Nanobody design against a gp53-like domain from Enterobacter cloacae

The target is a gp53-like domain-containing protein from the Enterobacter cloacae complex. Its binding site consists mostly of strand residues, with a few from loops.

Target sequence: MAGYIFPFLAAKKMLLQWGLLTGASNYSFKFPIAFPVGGLCLVAMAHTTDSADVSMVTMTNGFIRDKTSAFALCARTVNGVQQPFERSVYWVAVGY

Starting nanobody sequence: QVQLVESGGGLVQPGGSLRLSCAASGFTEDFGYMGWFRQDPGKEREFVAALNLYGGSGAYADSVKGRFTISRDNAKNTLYLQMNNPKPEDTAVYYCARTFFATNVRSSDEYDYWGQGTQVTVSS

Residues are numbered sequentially along each chain, not by an antibody scheme. The site centred on target Leu21 to Lys30, flanked by Arg65, Ser69, Phe71 and Glu86. All structures, and all judgements that binding rose, fell or held, were computed rather than measured. Each variant was built on the best design so far, called the baseline, and compared with it. All substitutions were in the binder.

1. Phe31Thr replaced a CDR1 ring that rested against target Arg65. Predicted affinity rose, and this became the baseline. Thr31 had no lasting contact, but binder Tyr33 gained a hydrogen bond to the backbone of target Asn26, and binder Asn52 shifted its bond from that backbone to the side chain. The benefit may have been indirect.

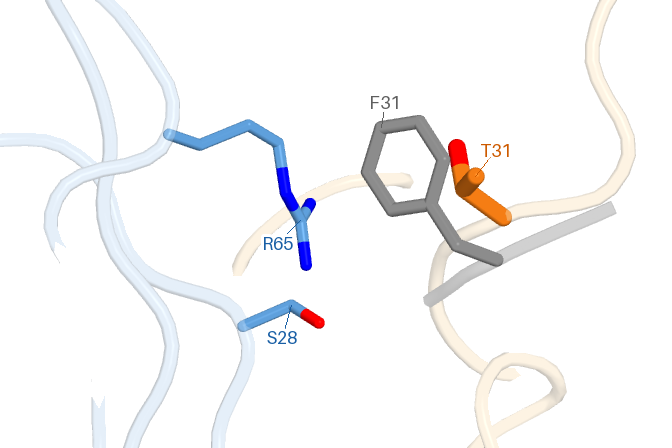
Phe31Thr near target Ser28 and Arg65, with the old side chain gray, the new one orange and target residues blue. Only one of the repeated predictions is pictured each time, with dashes for its possible hydrogen bonds; the text counts only contacts that most of the models share.

2. Phe101Asp changed a CDR3 ring that lay across target Ser28, Phe29, Lys30 and Ser69. Predicted affinity fell sharply, and the complex could not be modelled reliably. Despite the nearby lysine, a small charged group probably could not replace the ring's broad packing.

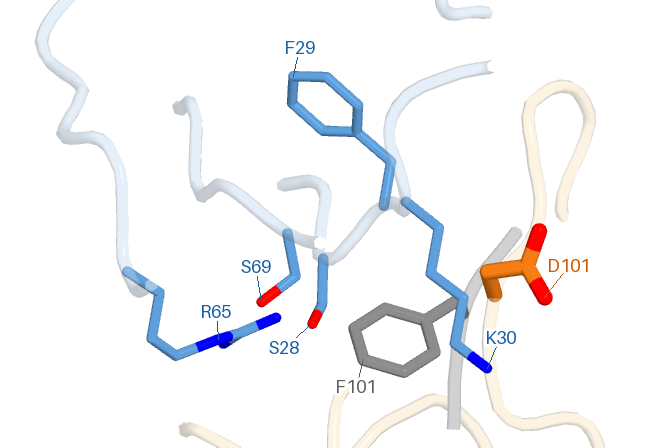
Phe101Asp with target Ser28, Phe29, Lys30 and Ser69.

3. Tyr33Ser + Tyr54Leu + Ser57His spanned CDR1 and CDR2. Tyr33 had packed on target Tyr27 and Ser28 and hydrogen-bonded to the Asn26 and Ser28 backbone; Tyr54 touched target Phe63 and Phe71, and Ser57 touched Pro84. The result was a fall in predicted affinity, with no dependable binding pose. Losing two aromatic rings is a plausible cause, though no substitution was isolated.

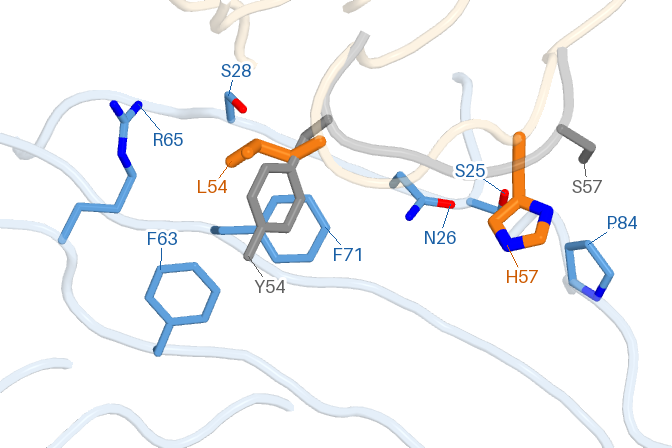
Tyr54Leu and Ser57His near target Phe63, Phe71 and Pro84.

4. Gly55Tyr + Gly56Tyr + Asn104Gly altered two CDR2 glycines and a CDR3 asparagine. Gly55 had bonded through its backbone to target Asn26, Gly56 grazed that residue, and Asn104 hydrogen-bonded to target Thr22. Predicted affinity dropped, leaving the binder's placement uncertain. Two large rings may have crowded the turn, while Gly104 had no side chain to offer Thr22.

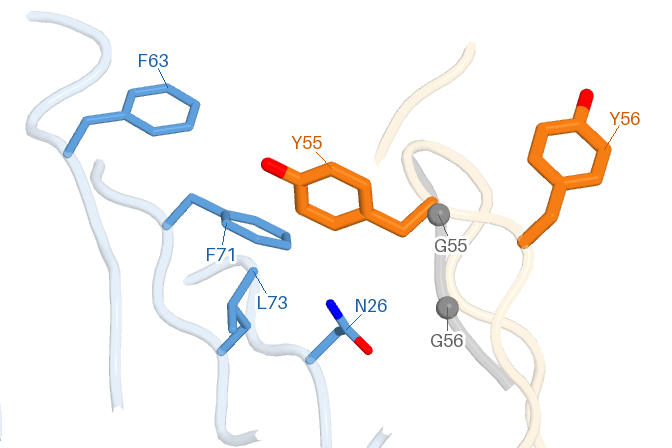
Gly55Tyr and Gly56Tyr near target Asn26, Phe63 and Phe71.

5. Phe101Tyr + Asn104Ser modified the ring over target Ser28, Phe29, Lys30 and Ser69, and the hydrogen-bond partner of target Thr22. Predicted affinity went up, and both were carried forward. Tyr101 kept the ring's contacts except Ser28, and Ser104 still bonded to Thr22. The contacts showed that both roles survived, but did not explain the gain.

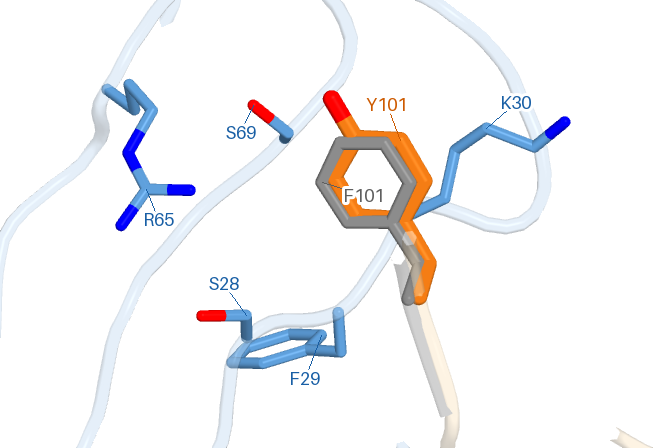
Phe101Tyr with target Phe29, Lys30 and Ser69.

6. Tyr33Ser + Ala59Gln replaced the tyrosine bonded to the backbone of target Asn26 and Ser28, and a CDR2 alanine touching target Ala24. A large fall in predicted affinity followed, and no credible pose emerged. Serine is probably too short to make the tyrosine's bonds, although glutamine may also have crowded Ala24.

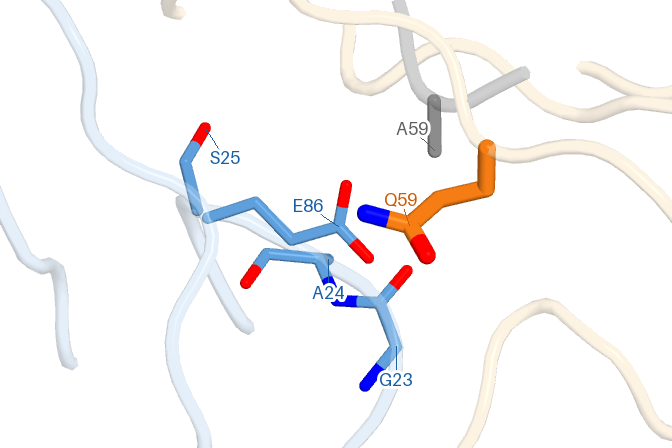
Ala59Gln near target Gly23, Ala24 and Ser25.

7. Thr103Gly + Arg106Ser shortened two CDR3 residues. Thr103 had packed on target Leu21 and paired backbones with Thr22; Arg106 packed on target Gly23, bonded to its backbone and formed a salt bridge with Glu86. Predicted affinity fell steeply, with no trustworthy model of the complex. Glycine may have loosened the pairing, and serine probably could not reach Glu86.

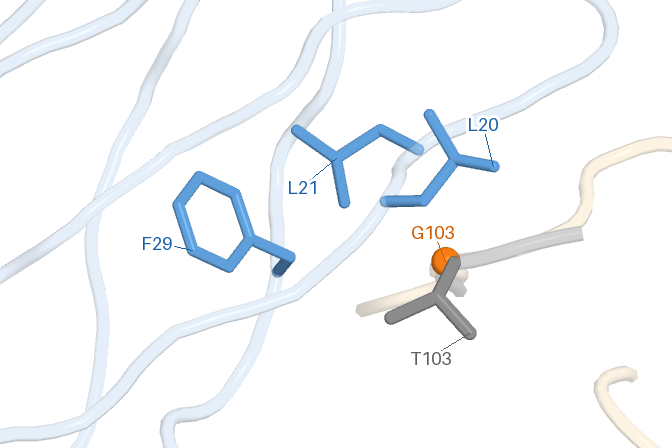
Thr103Gly near target Leu20, Leu21 and Phe29.

8. Asn52His + Thr103Ser + Arg106Asp changed the CDR2 residue hydrogen-bonded to target Asn26 and Ser28, along with the partners of target Leu21 and Glu86. Here predicted affinity dropped a long way. His52 kept the Ser28 bond but lost the one to Asn26. Ser103 retained backbone pairing without touching Leu21, and Asp106 lost both Gly23 and Glu86. The missing methyl group and a negative charge near Glu86 were both plausible liabilities.

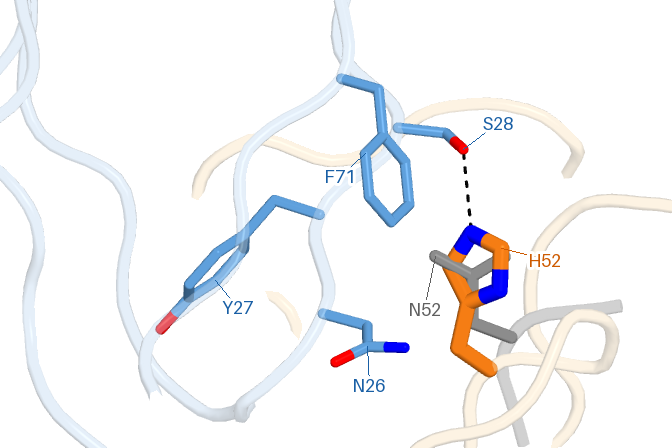
Asn52His with target Asn26, Tyr27 and Ser28.

9. Thr31Phe + Arg106Gln restored the ring at a position then out of contact, and replaced the arginine engaging target Gly23 and Glu86. Predicted affinity rose, giving a new baseline. Phe31 only brushed target Arg65, while Gln106 kept the Gly23 contacts and hydrogen-bonded to Glu86, so the salt bridge was dispensable. Since Thr31 had earlier been preferred, glutamine was the likelier source of the gain, though it was not tested alone.

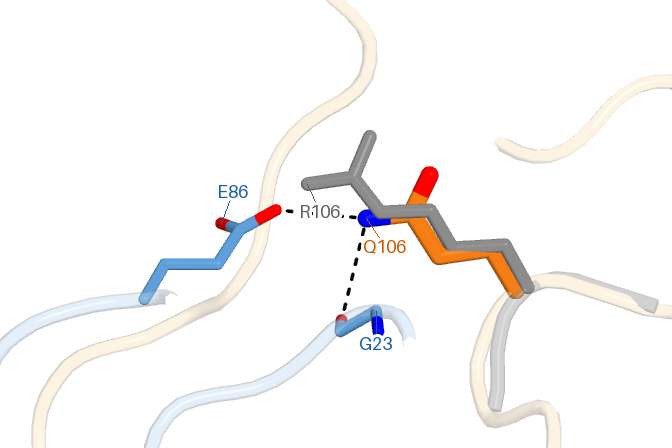
Arg106Gln with target Gly23 and Glu86.

10. Glu29Asp shortened a CDR1 side chain with no persistent target contact. Predicted affinity was essentially unchanged, and the baseline stayed. Asp29 also made no lasting contact, and small gains and losses elsewhere apparently cancelled.

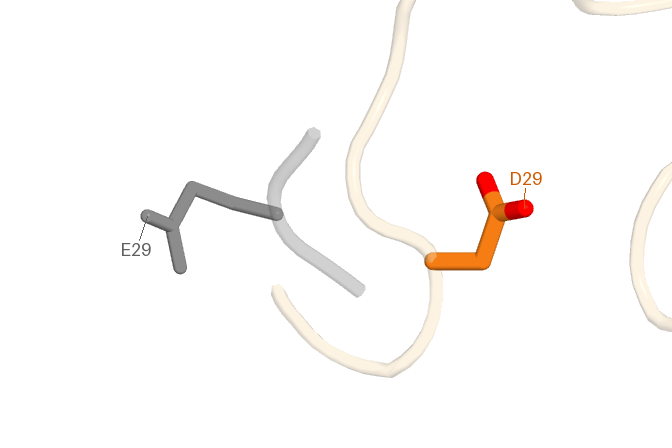
Glu29Asp, with the old binder laid onto the new pose and no target residue close enough to draw.

11. Gly55Val added a side chain where the backbone bonded to target Asn26. Predicted affinity fell. Val55 packed on target Asn26 and Phe71, but that backbone bond disappeared, as did the packing of binder Tyr33 on target Ser28. In this setting, the new contacts seemingly did not make up for those losses.

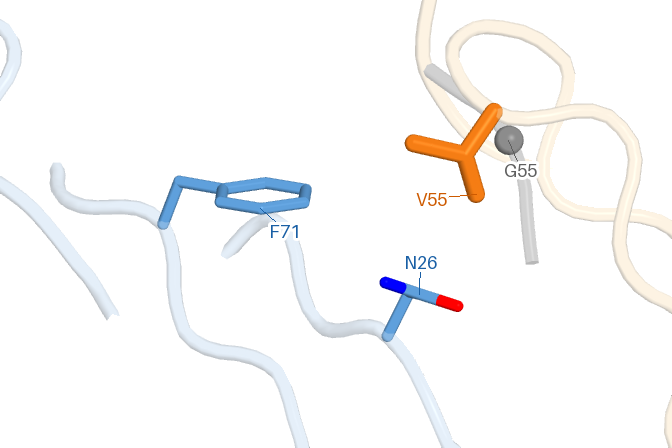
Gly55Val with target Asn26 and Phe71.

12. Val105Thr altered a CDR3 residue that paired backbones with target Thr22 and nestled against Gly23, Ala24 and Tyr27. This lone substitution brought a steep fall in predicted affinity and left no reliable pose. Threonine has nearly the shape of valine, so the likely cost was burying a hydroxyl where a methyl had fitted.

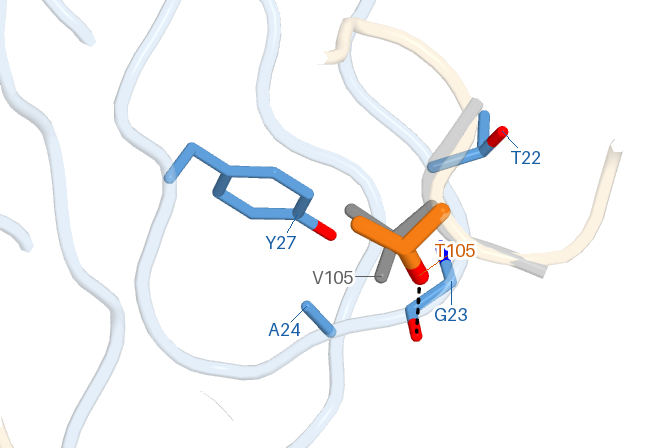
Val105Thr with target Thr22, Gly23, Ala24 and Tyr27.

13. Glu29Asp + Ser57Val + Gly58Ala changed two residues without steady contacts and the CDR2 serine touching target Pro84. With predicted affinity higher, all three entered the baseline. Val57 packed on both target Asn26 and Pro84, while Asp29 and Ala58 stayed out of contact. Binder Gly55 lost its backbone bond to Asn26. Glu29Asp alone had been neutral, which pointed to the valine's packing or a stiffer CDR2 with Ala58.

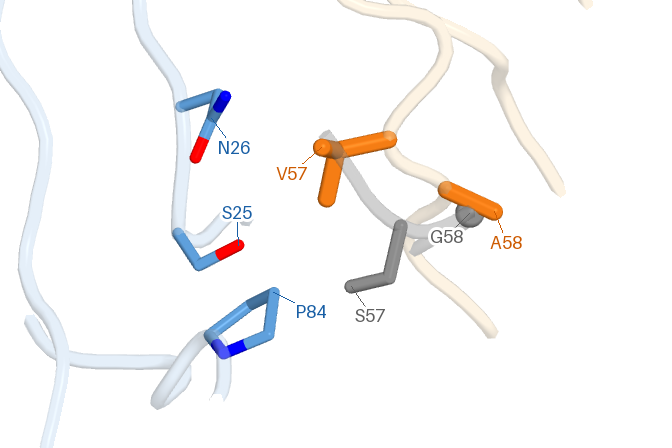
Ser57Val and Gly58Ala near target Ser25, Asn26 and Pro84, with the old binder laid onto the new pose.

14. Asn52Leu + Thr103His + Ser104Ala replaced the hydrogen-bond partners of target Ser28 (Asn52) and Thr22 (Ser104), and the threonine on target Leu21. Predicted affinity sank far below the baseline. His103 added contacts with target Phe29 and the Lys30 backbone, but Leu52 and Ala104 lost their hydrogen bonds, and binder Tyr54 came away from target Phe63 and Phe71. Those losses probably outweighed the additions.

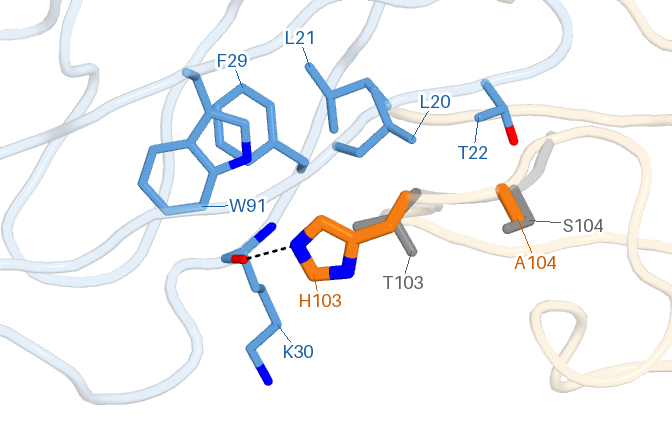
Thr103His and Ser104Ala near target Leu21, Thr22, Phe29 and Lys30.

15. Tyr54Phe + Gly55Val + Phe100Asp changed the ring on target Phe63 and Phe71, a glycine now out of contact, and a CDR3 ring that skimmed target Ser28. Predicted affinity climbed, and this became the baseline. Phe54 kept both aromatic partners, Val55 packed on target Asn26 and Phe71, and Asp100 made no steady contact. Binder Asp29 gained a salt bridge to target Arg65, and binder Phe31 gained a backbone bond to target Ser28 and packing on Ala70. Valine may have cost less than in variant 11 because the Gly55 bond was already gone, but the credit could not be divided.

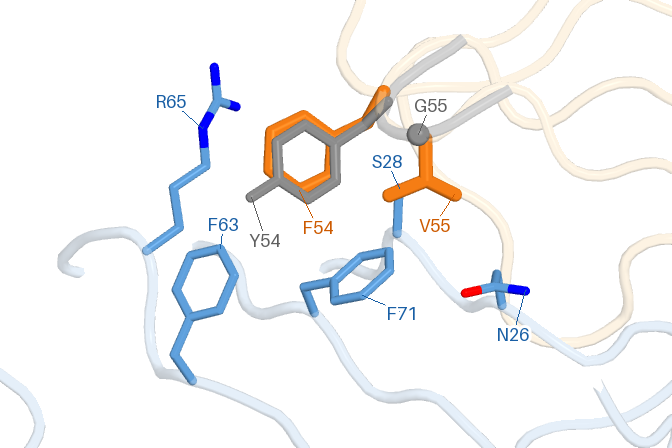
Tyr54Phe and Gly55Val with target Asn26, Phe63 and Phe71.

16. Phe54Tyr + Val57Ile + Tyr101Pro altered the residues on target Phe63 and Phe71, on Asn26 and Pro84, and on Phe29, Lys30 and Ser69, respectively. The fall in predicted affinity was large. Tyr54 and Ile57 kept the same partners, while Pro101 traded Ser69 for Ser28. Proline was the likeliest cause, since it removed an aromatic ring and constrained the backbone beside binder Ala102, which had paired with the target strand.

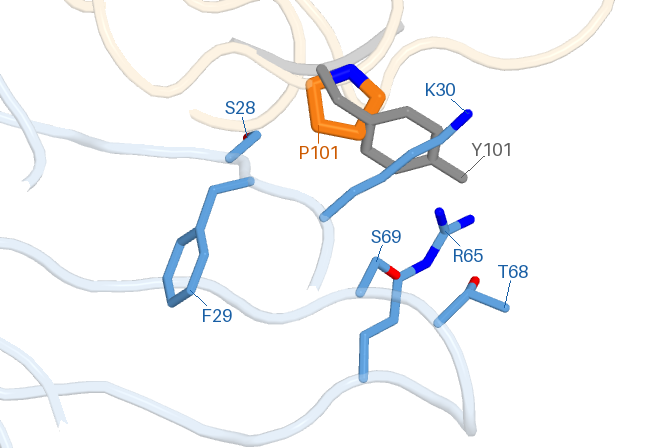
Tyr101Pro with target Ser28, Phe29, Lys30 and Ser69.

17. Asp29Thr + Ser104His replaced the salt-bridge partner of target Arg65 and the hydrogen-bond partner of target Thr22. Predicted affinity held about level, and the baseline was retained. Thr29 lost contact, while His104 still bonded to Thr22. The salt bridge probably mattered little, unless histidine offset its loss.

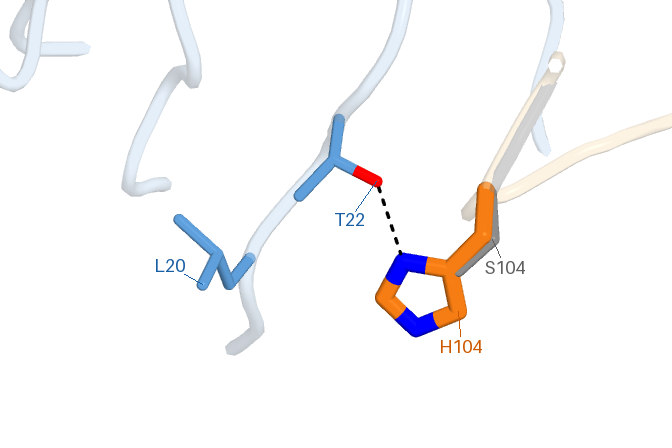
Ser104His with target Leu20 and Thr22.

Variant 15 was the best overall, with a confidently modelled interface and a predicted affinity far above that of the start. It carried Glu29Asp + Tyr54Phe + Gly55Val + Ser57Val + Gly58Ala + Phe100Asp + Phe101Tyr + Asn104Ser + Arg106Gln.

Final sequence: QVQLVESGGGLVQPGGSLRLSCAASGFTDDFGYMGWFRQDPGKEREFVAALNLFVGVAAYADSVKGRFTISRDNAKNTLYLQMNNPKPEDTAVYYCARTDYATSVQSSDEYDYWGQGTQVTVSS

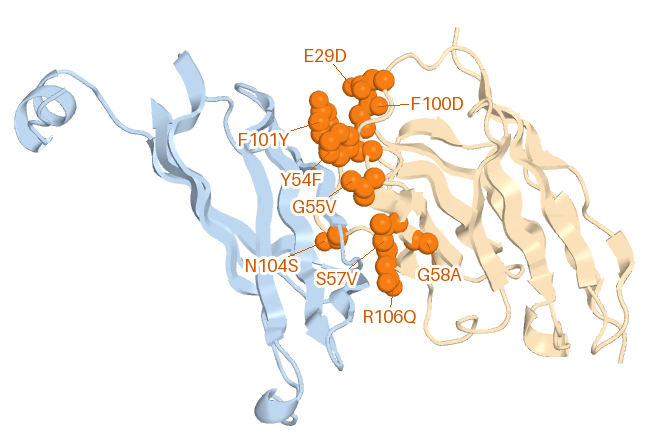
The final complex, with the target pale blue, the binder pale orange and side chains that differ from the start as orange spheres.

The predictions favored a CDR3 that paired backbones with target Ser28 and Thr22 through binder Ala102, Thr103 and Val105. Single substitutions gave the clearest guidance: an aromatic ring at binder 101, over target Phe29 and Lys30, and a nonpolar valine at binder 105, against target Tyr27. Combined substitutions also supported threonine at 103, a hydrogen-bonding side chain at 104, and glutamine at 106 reaching target Glu86.

In CDR1 and CDR2, the models favored Tyr33 and Asn52 bonding to the target strand, a ring at 54 against target Phe63 and Phe71, and valine at 57 by target Pro84. Valine at 55 depended on its surroundings, while 29 and 31 were more forgiving. The predictions argued against Asp101 and Thr105 and, on evidence from combinations only, against Ser33, Pro101, Gly103, short side chains at 106 and paired tyrosines at 55 and 56.